Variants of a minibinder against ribosomal protein uS11

Our target is the bacterial small ribosomal subunit protein uS11.

Target sequence: MAKKGVQQKSKKKKAAPEKAVVHIHSTFNNTIITLTDTEGRPIIWSSSGSVGFKGTKKGTPYAAQLASDRLAKEALSLGVKRVDVYVKGPGSGRESAIRALQAAGLNVETIKDVTPIPHNGCRPKKKRF

Starting binder: SEAERQGALYSAKELRQMLLDEVGAFGMMLIIEGVEGAREKAARMKRAIREGDPDRLIAAMRELKEEMKDDEDIVEIIDDIIMTARAFKRAQQ

In silico complex, binder last:
Amino acid sequence: MAKKGVQQKSKKKKAAPEKAVVHIHSTFNNTIITLTDTEGRPIIWSSSGSVGFKGTKKGTPYAAQLASDRLAKEALSLGVKRVDVYVKGPGSGRESAIRALQAAGLNVETIKDVTPIPHNGCRPKKKRF
Amino acid sequence: SEAERQGALYSAKELRQMLLDEVGAFGMMLIIEGVEGAREKAARMKRAIREGDPDRLIAAMRELKEEMKDDEDIVEIIDDIIMTARAFKRAQQ
């Protein structure tokens, strides 16, 4: 009976609830995705780096998609079925990450963008409509 | 570098918020990985960010990097946070 490196044992297998919360933190450097229960207790995580991307490619939509897909598959294997999604940050991979959750088979019940700071610096040109 | 150019597009206030968000996610990661005192470590790092002291954040992250040096995924995230903290420091000047 082969044991496969059991170092994650110290935190013991995470029984996950059927309803959970996915937190997507997206920046220009990377995307970090975390699964919690509905009380905010962290269960698993994934990142653009942990799925093999390096450097500036960690901030791309494709890297975010793969990080999200990996987390979603692990969440499903733990028994998660339904999620609320909270998204923060200006990164370009937010939409791709959300779609990957749905494509993997999680039921995405709500999506909330909780980015706390809008862009403020007066630089974009104004449009007149 | 590309990362330096991207960081230069943001104000100190925006970079501070990015750091708070990154450290928040990192704190959850430390909890998942079973790091002793993870909540207290994250709170101390967030305090350094709120007080506008990126050098104190960087010092704390380097200490964790040595403690966790065998986990290359976490080390890479620590290095990303340090990079954002350096951009924050430059934006304060």

Every structure and every change in binding here is a computed prediction, unconfirmed by measurement.

Our first candidate carries Met29Val + Ile32Trp in the binder's second helix. Relative to the starting design, our baseline, the pair is predicted to weaken the association greatly. Met29 lies against the target's Ile32 and Trp45, while the shorter valine reaches only Trp45. The binder's own Ile32 covers the target from Pro42 through Trp45, and tryptophan loses Ile44 from that stretch. The big ring may fit poorly, but we cannot separate the two mutations here. We keep neither.

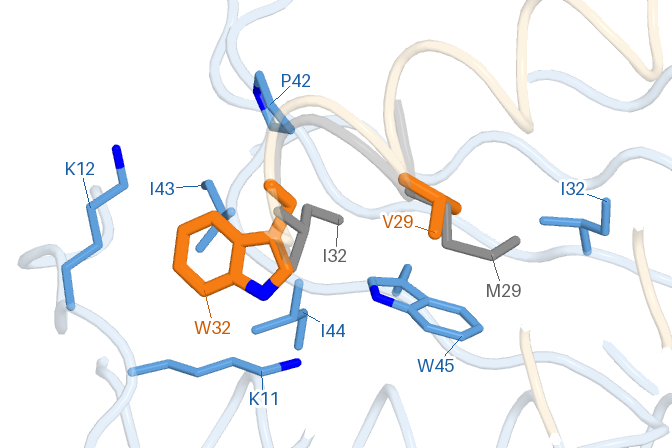
Met29Val + Ile32Trp, with old side chains in gray, new ones in orange, and target residues, including Ile32 and Pro42 through Trp45, in blue. The close-ups each come from a single predicted structure, whose polar contacts are dashed; only those that persist from model to model count as bonds in the text.

The predicted outcome of Gln17Tyr + Ala25Ser + Glu33Asp, all in helix 2, is a loss. Residue 17 moves from target Pro116 to Ile117. Serine trades alanine's nonpolar contact with target His25 and Ile32 for a hydrogen bond to the histidine. Aspartate keeps the hydrogen bond to target Trp45 but, perhaps for lack of reach, drops the salt bridge to Lys11. Any of these could matter, and the baseline stays.

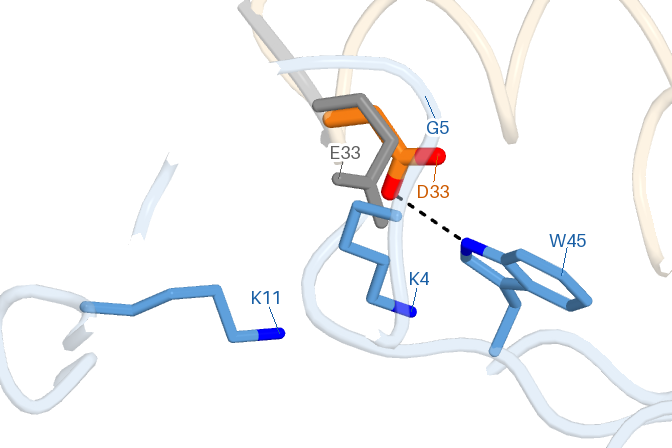
Glu33Asp beside target Lys11 and Trp45.

Carrying Asp73Gly, in helix 5, the modelled complex appears about as stable as the baseline. Aspartate rests on target Ser50, whereas glycine only grazes Ser50 and Trp45. That side chain seems dispensable, though we leave it in place.

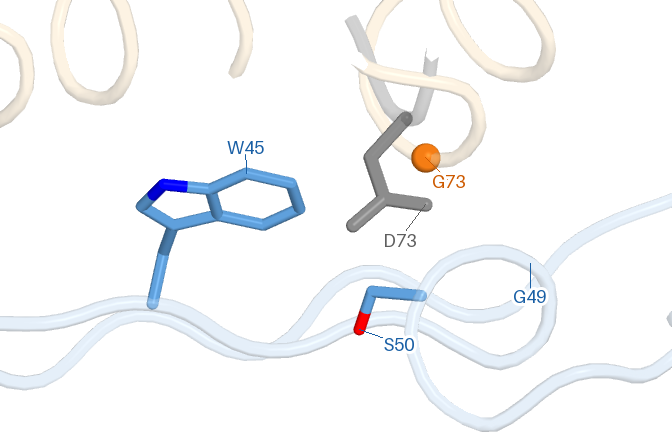
Asp73Gly near target Trp45, Gly49 and Ser50.

The short version for Glu22Ala + Glu33Arg: worse predicted binding. In helix 2, Glu22 touches target Thr27, and alanine finds no lasting partner. Arg33 still lies against target Trp45, but without glutamate's hydrogen bond to it or the salt bridge to Lys11. Arginine can neither accept that bond nor pair with a lysine, which may explain part of the loss. We set both aside.

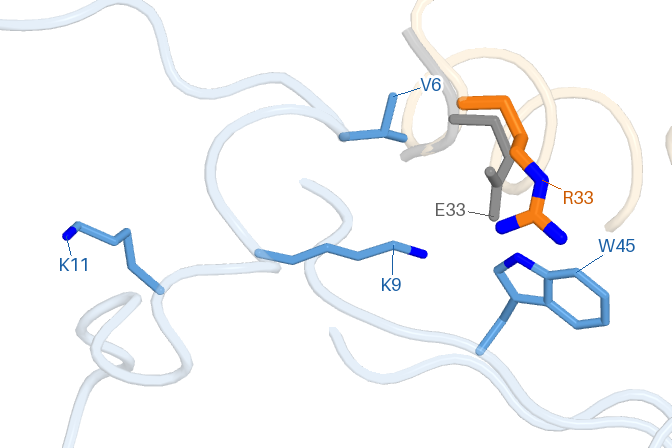
Glu33Arg with target Lys9, Lys11 and Trp45.

Relative to the baseline, Met28Arg is predicted to weaken the association. This helix 2 methionine sits on target Thr34 and Pro42. Arginine keeps both, reaches His23 and adds a hydrogen bond to Thr34, so the contacts do not explain the loss. We continue with methionine.

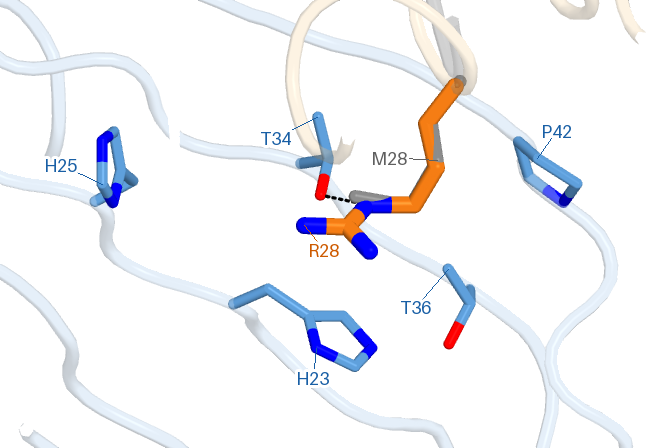
Met28Arg among target His23, Thr34 and Pro42.

For Ala3Ser + Gly7Leu, in helix 1, the computed outcome is improved engagement. Both original residues merely brush the target. Now serine forms a hydrogen bond with target Asn29, and leucine settles against Phe28, while several contacts elsewhere rearrange. Covering an aromatic ring with a nonpolar side chain is a plausible gain, although this candidate cannot apportion the credit. Both mutations enter the baseline.

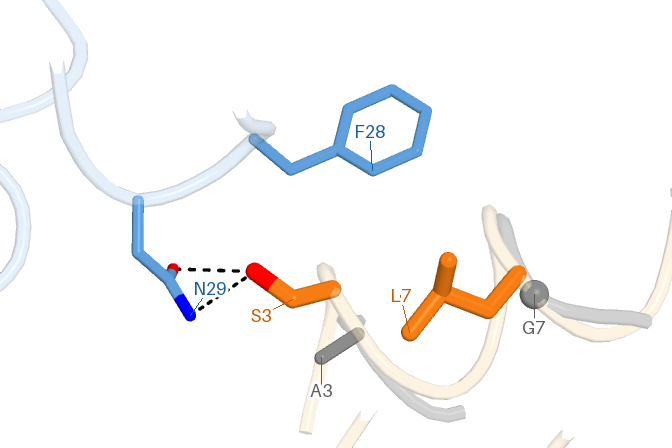
Ala3Ser + Gly7Leu at target Phe28 and Asn29, with the old binder laid onto the new pose.

With Met18Glu + Asp21Leu + Asp80Thr, the modelled complex appears far less stable. In helix 2, residue 18 leaves target Pro90 to form hydrogen bonds with Thr27 and the Phe28 backbone, and Leu21 touches target Lys88 without aspartate's salt bridge. In helix 5, residue 80 gives up target Asn29 and has a hydrogen bond to Lys58. The whole binder shifts, and helix 1 loses contacts with target Phe28 and Asn29. The new bonds apparently cannot compensate, so the baseline stands.

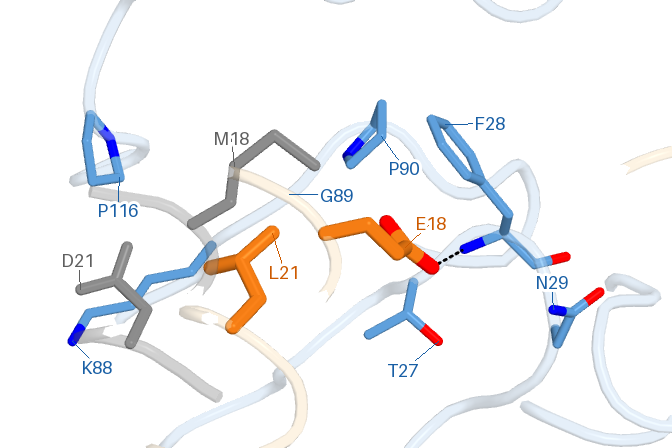
Met18Glu + Asp21Leu with target Thr27, Phe28, Lys88 and Pro90.

In brief, for Ser3Trp + Met28Phe + Ile74Val we expect worse binding. Trp3 spreads over target Phe28, Asn29 and Thr56 but gives up serine's hydrogen bond. The phenylalanine adds target Thr36 to methionine's contacts, while the smaller Val74, in helix 5, nearly lets go of target Trp45. Broader contact from the rings does not rescue this combination, and we carry none of it forward.

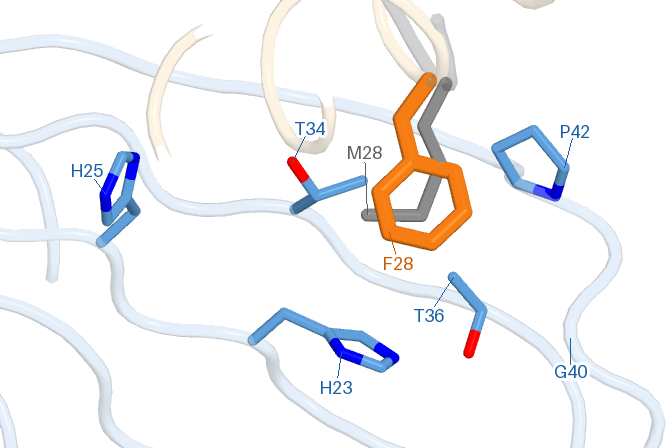
Met28Phe against target His23, Thr34, Thr36 and Pro42.

Compared with the baseline, Ala25Thr strengthens the predicted association. Alanine, in helix 2, touches only target His25 at this stage. Threonine keeps that contact, adds a hydrogen bond to it and reaches target Ile32, although binder Asp21 loses its salt bridge. Recall that serine, in a mixed candidate, makes the hydrogen bond without the packing. Threonine probably suits this spot because it offers a hydroxyl and a methyl together. It joins the baseline.

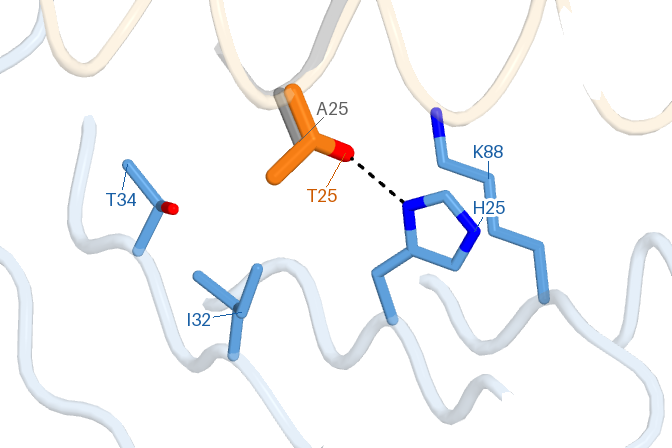
Ala25Thr facing target His25 and Ile32.

The predicted outcome of Tyr10Phe, in the loop after helix 1, is essentially no change. Either ring leans on target Phe28, suggesting that the hydroxyl contributes little. We retain tyrosine.

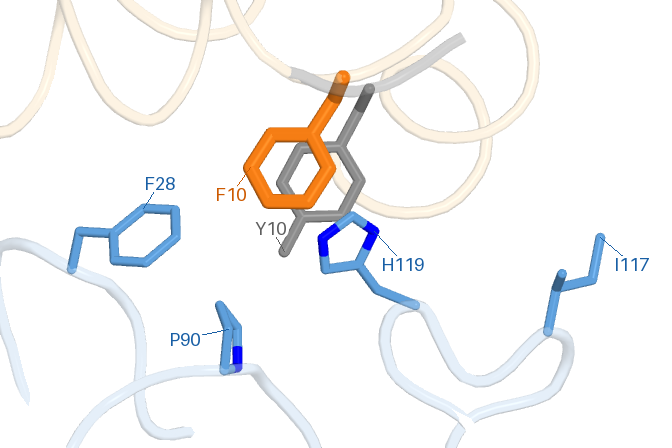
Tyr10Phe near target Phe28 and Pro90.

Carrying Glu14Gln + Gln17Ile + Glu33Arg, all in helix 2, the computed complex looks much less stable. Residue 14 only skims the target either way, and Ile17 keeps target Pro116 while adding Pro118. Arg33 again forfeits the hydrogen bond to target Trp45, and binder Ile74 and Ile77 also come off that ring. Two losing candidates now share Glu33Arg, which makes it a suspect without isolating it. The baseline is unchanged.

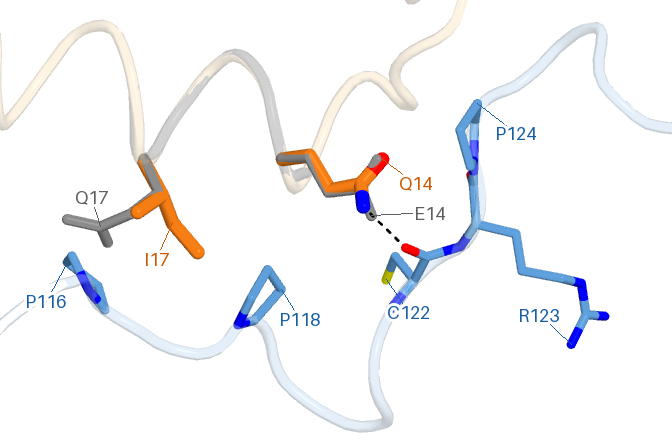
Glu14Gln + Gln17Ile near target Pro116, Pro118 and Cys122 through Pro124, with the old binder laid onto the new pose.

The short version for Met28Arg + Met29Val + Asp71Arg: better predicted binding. Arg28 adds its hydrogen bond to target Thr34, and Val29 keeps target Trp45 while losing Ile32. Residue 71, in a loop, goes from having no regular partner to grazing target Trp45. Elsewhere, binder Asp21 regains its salt bridge to target Lys88, binder Asp73 bonds to target Ser50, and binder Asp80 loses its salt bridge to target Lys58.

Notice that Met28Arg loses on its own in the starting design, and Met29Val belongs to a losing pair. The difference could lie in Arg71, in the combination, or in the mutations adopted since. All three go into the baseline together.

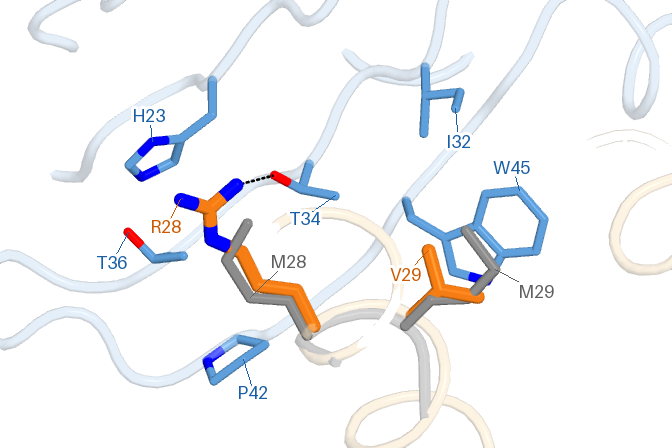
Met28Arg + Met29Val with target His23, Ile32, Thr34, Pro42 and Trp45.

Relative to this baseline, Arg28Glu + Glu76Ala + Met83Leu leaves the predicted association about the same. Glu28 loses target His23 but keeps Pro42 and the hydrogen bond to Thr34. In helix 5, Ala76 still touches target Lys58, and residue 83 remains at the fringe of target Asn29. A positive charge at binder position 28 therefore seems unnecessary. We adopt none of these.

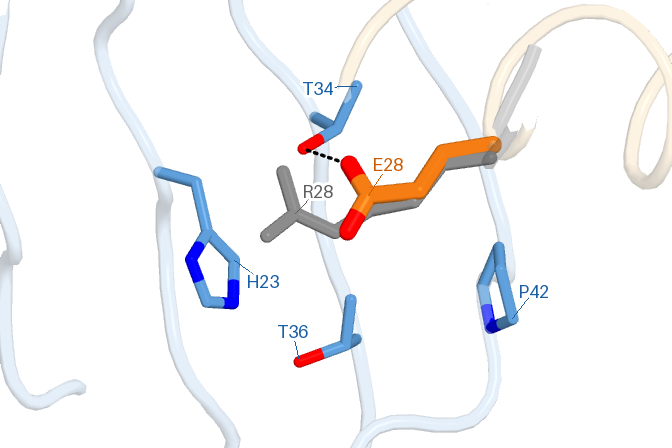
Arg28Glu beside target His23, Thr34 and Pro42.

For Ile77Leu, in helix 5, the computed outcome is no real change in engagement. Both isomers lie against target Ile32 and Trp45, while nearby binder Asp73 and Asp80 rearrange their polar contacts. This nonpolar site seems to accept either branching pattern, and isoleucine stays.

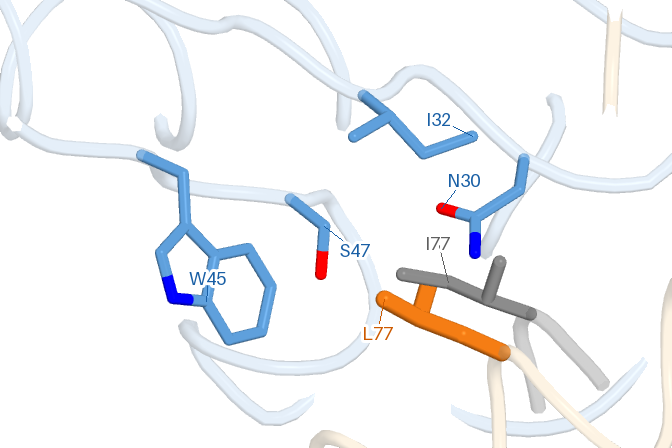
Ile77Leu against target Ile32 and Trp45.

With Ile32Phe, in helix 2, the modelled complex appears less stable than the baseline. Phenylalanine meets the same target residues as isoleucine, Pro42 through Trp45, so the partners alone give no explanation. Taken with the earlier tryptophan, the result suggests that this surface suits a compact aliphatic side chain better than a rigid ring. We keep isoleucine.

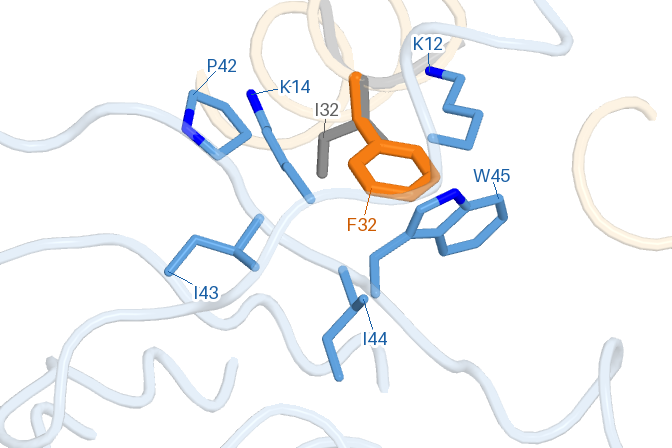
Ile32Phe over target Pro42, Ile43, Ile44 and Trp45.

In brief, for Glu76Asp we expect little change in binding. Glutamate rests against target Lys58, and aspartate does so with a salt bridge as well. Surface ion pairs compete with water, which may be why this one brings no clear benefit. Glutamate remains.

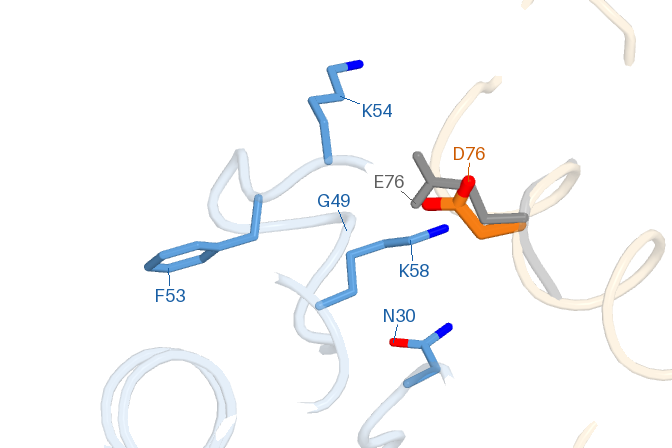
Glu76Asp near target Lys54 and Lys58.

Against the baseline, Glu14Gln + Arg28Gln does not appreciably alter the predicted association. Residue 14 comes away from target Ile117, and residue 28 gives up target His23 and Thr34, keeping only Pro42. Those lost contacts appear to matter little, and the baseline holds.

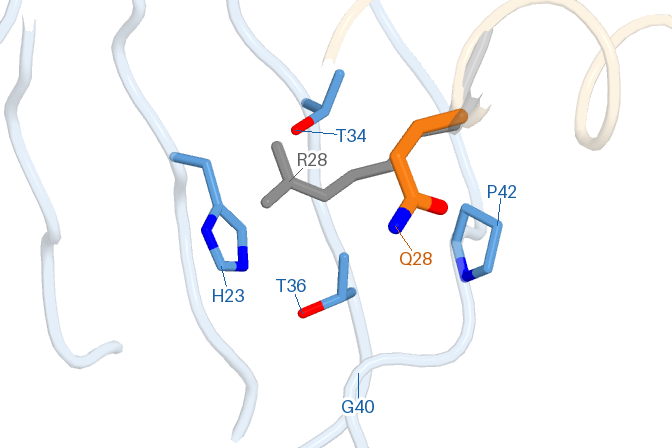
Arg28Gln with target His23, Thr34 and Pro42.

The predicted outcome of Arg28Met + Asp73Gly is roughly no change. Of arginine's target partners, methionine retains only Pro42. Glycine loses the hydrogen bond to target Ser50 and scarcely reaches Trp45, consistent with its earlier neutral showing. Methionine's advantage over arginine in the starting design is not evident here, so that preference may depend on the surrounding sequence. We stay with the baseline.

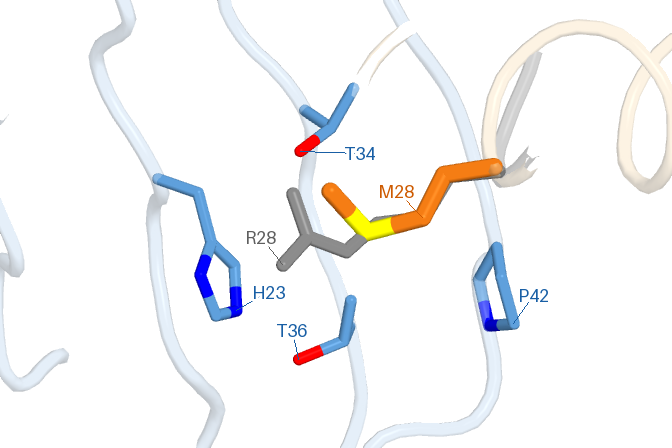
Arg28Met near target His23, Thr34 and Pro42.

Carrying Ser3Ala + Lys46Leu, the computed complex appears about as stable as the baseline. Alanine removes the hydrogen bond to target Asn29, and residue 46, in helix 3, has no persistent target contact in either form. Serine thus looks dispensable, pointing indirectly to Leu7 as the source of the earlier helix 1 gain. Neither mutation is kept.

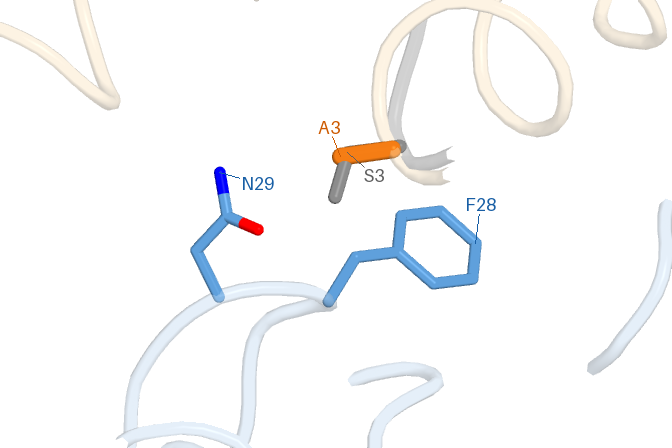
Ser3Ala beside target Phe28 and Asn29.

The best design overall therefore carries Ala3Ser + Gly7Leu + Ala25Thr + Met28Arg + Met29Val + Asp71Arg, and it is predicted to bind far better than the start.

Its sequence is: SESERQLALYSAKELRQMLLDEVGTFGRVLIIEGVEGAREKAARMKRAIREGDPDRLIAAMRELKEEMKDREDIVEIIDDIIMTARAFKRAQQ

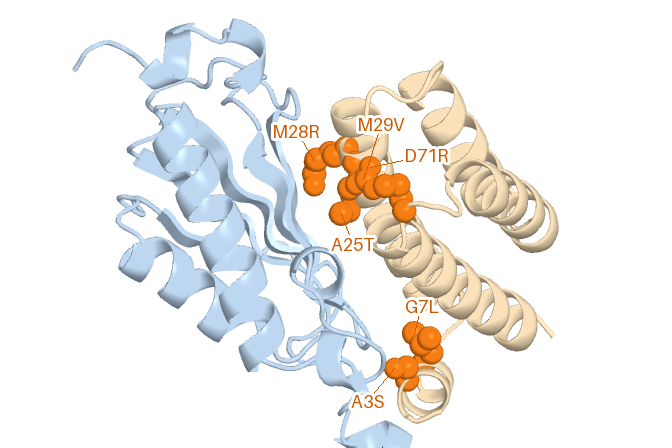
The final complex, with the target in pale blue, the binder in pale orange, and side chains that differ from the start as orange spheres.

So what does this target want from a binder? The predictions favor nonpolar cover for two of its aromatic rings. Target Phe28 takes the binder's Leu7, alongside Gln6 and either tyrosine or phenylalanine at position 10. Target Trp45 takes nonpolar side chains at binder positions 29, 32, 74 and 77, with Glu33 accepting a hydrogen bond. Against target His25 and Ile32, the predictions favor threonine at binder position 25, the one gain traced to a single mutation.

They argue against an aromatic ring at binder position 32. Less directly, because these mutations come in groups, they discourage arginine at 33 and support keeping the binder's nonpolar Met18 and acidic Asp21, Glu22 and Asp80. Binder positions 3, 73 and 76 look tolerant, as does 28 in the later designs, and an extra hydrogen bond or salt bridge at those sites is not by itself a reason to expect tighter binding.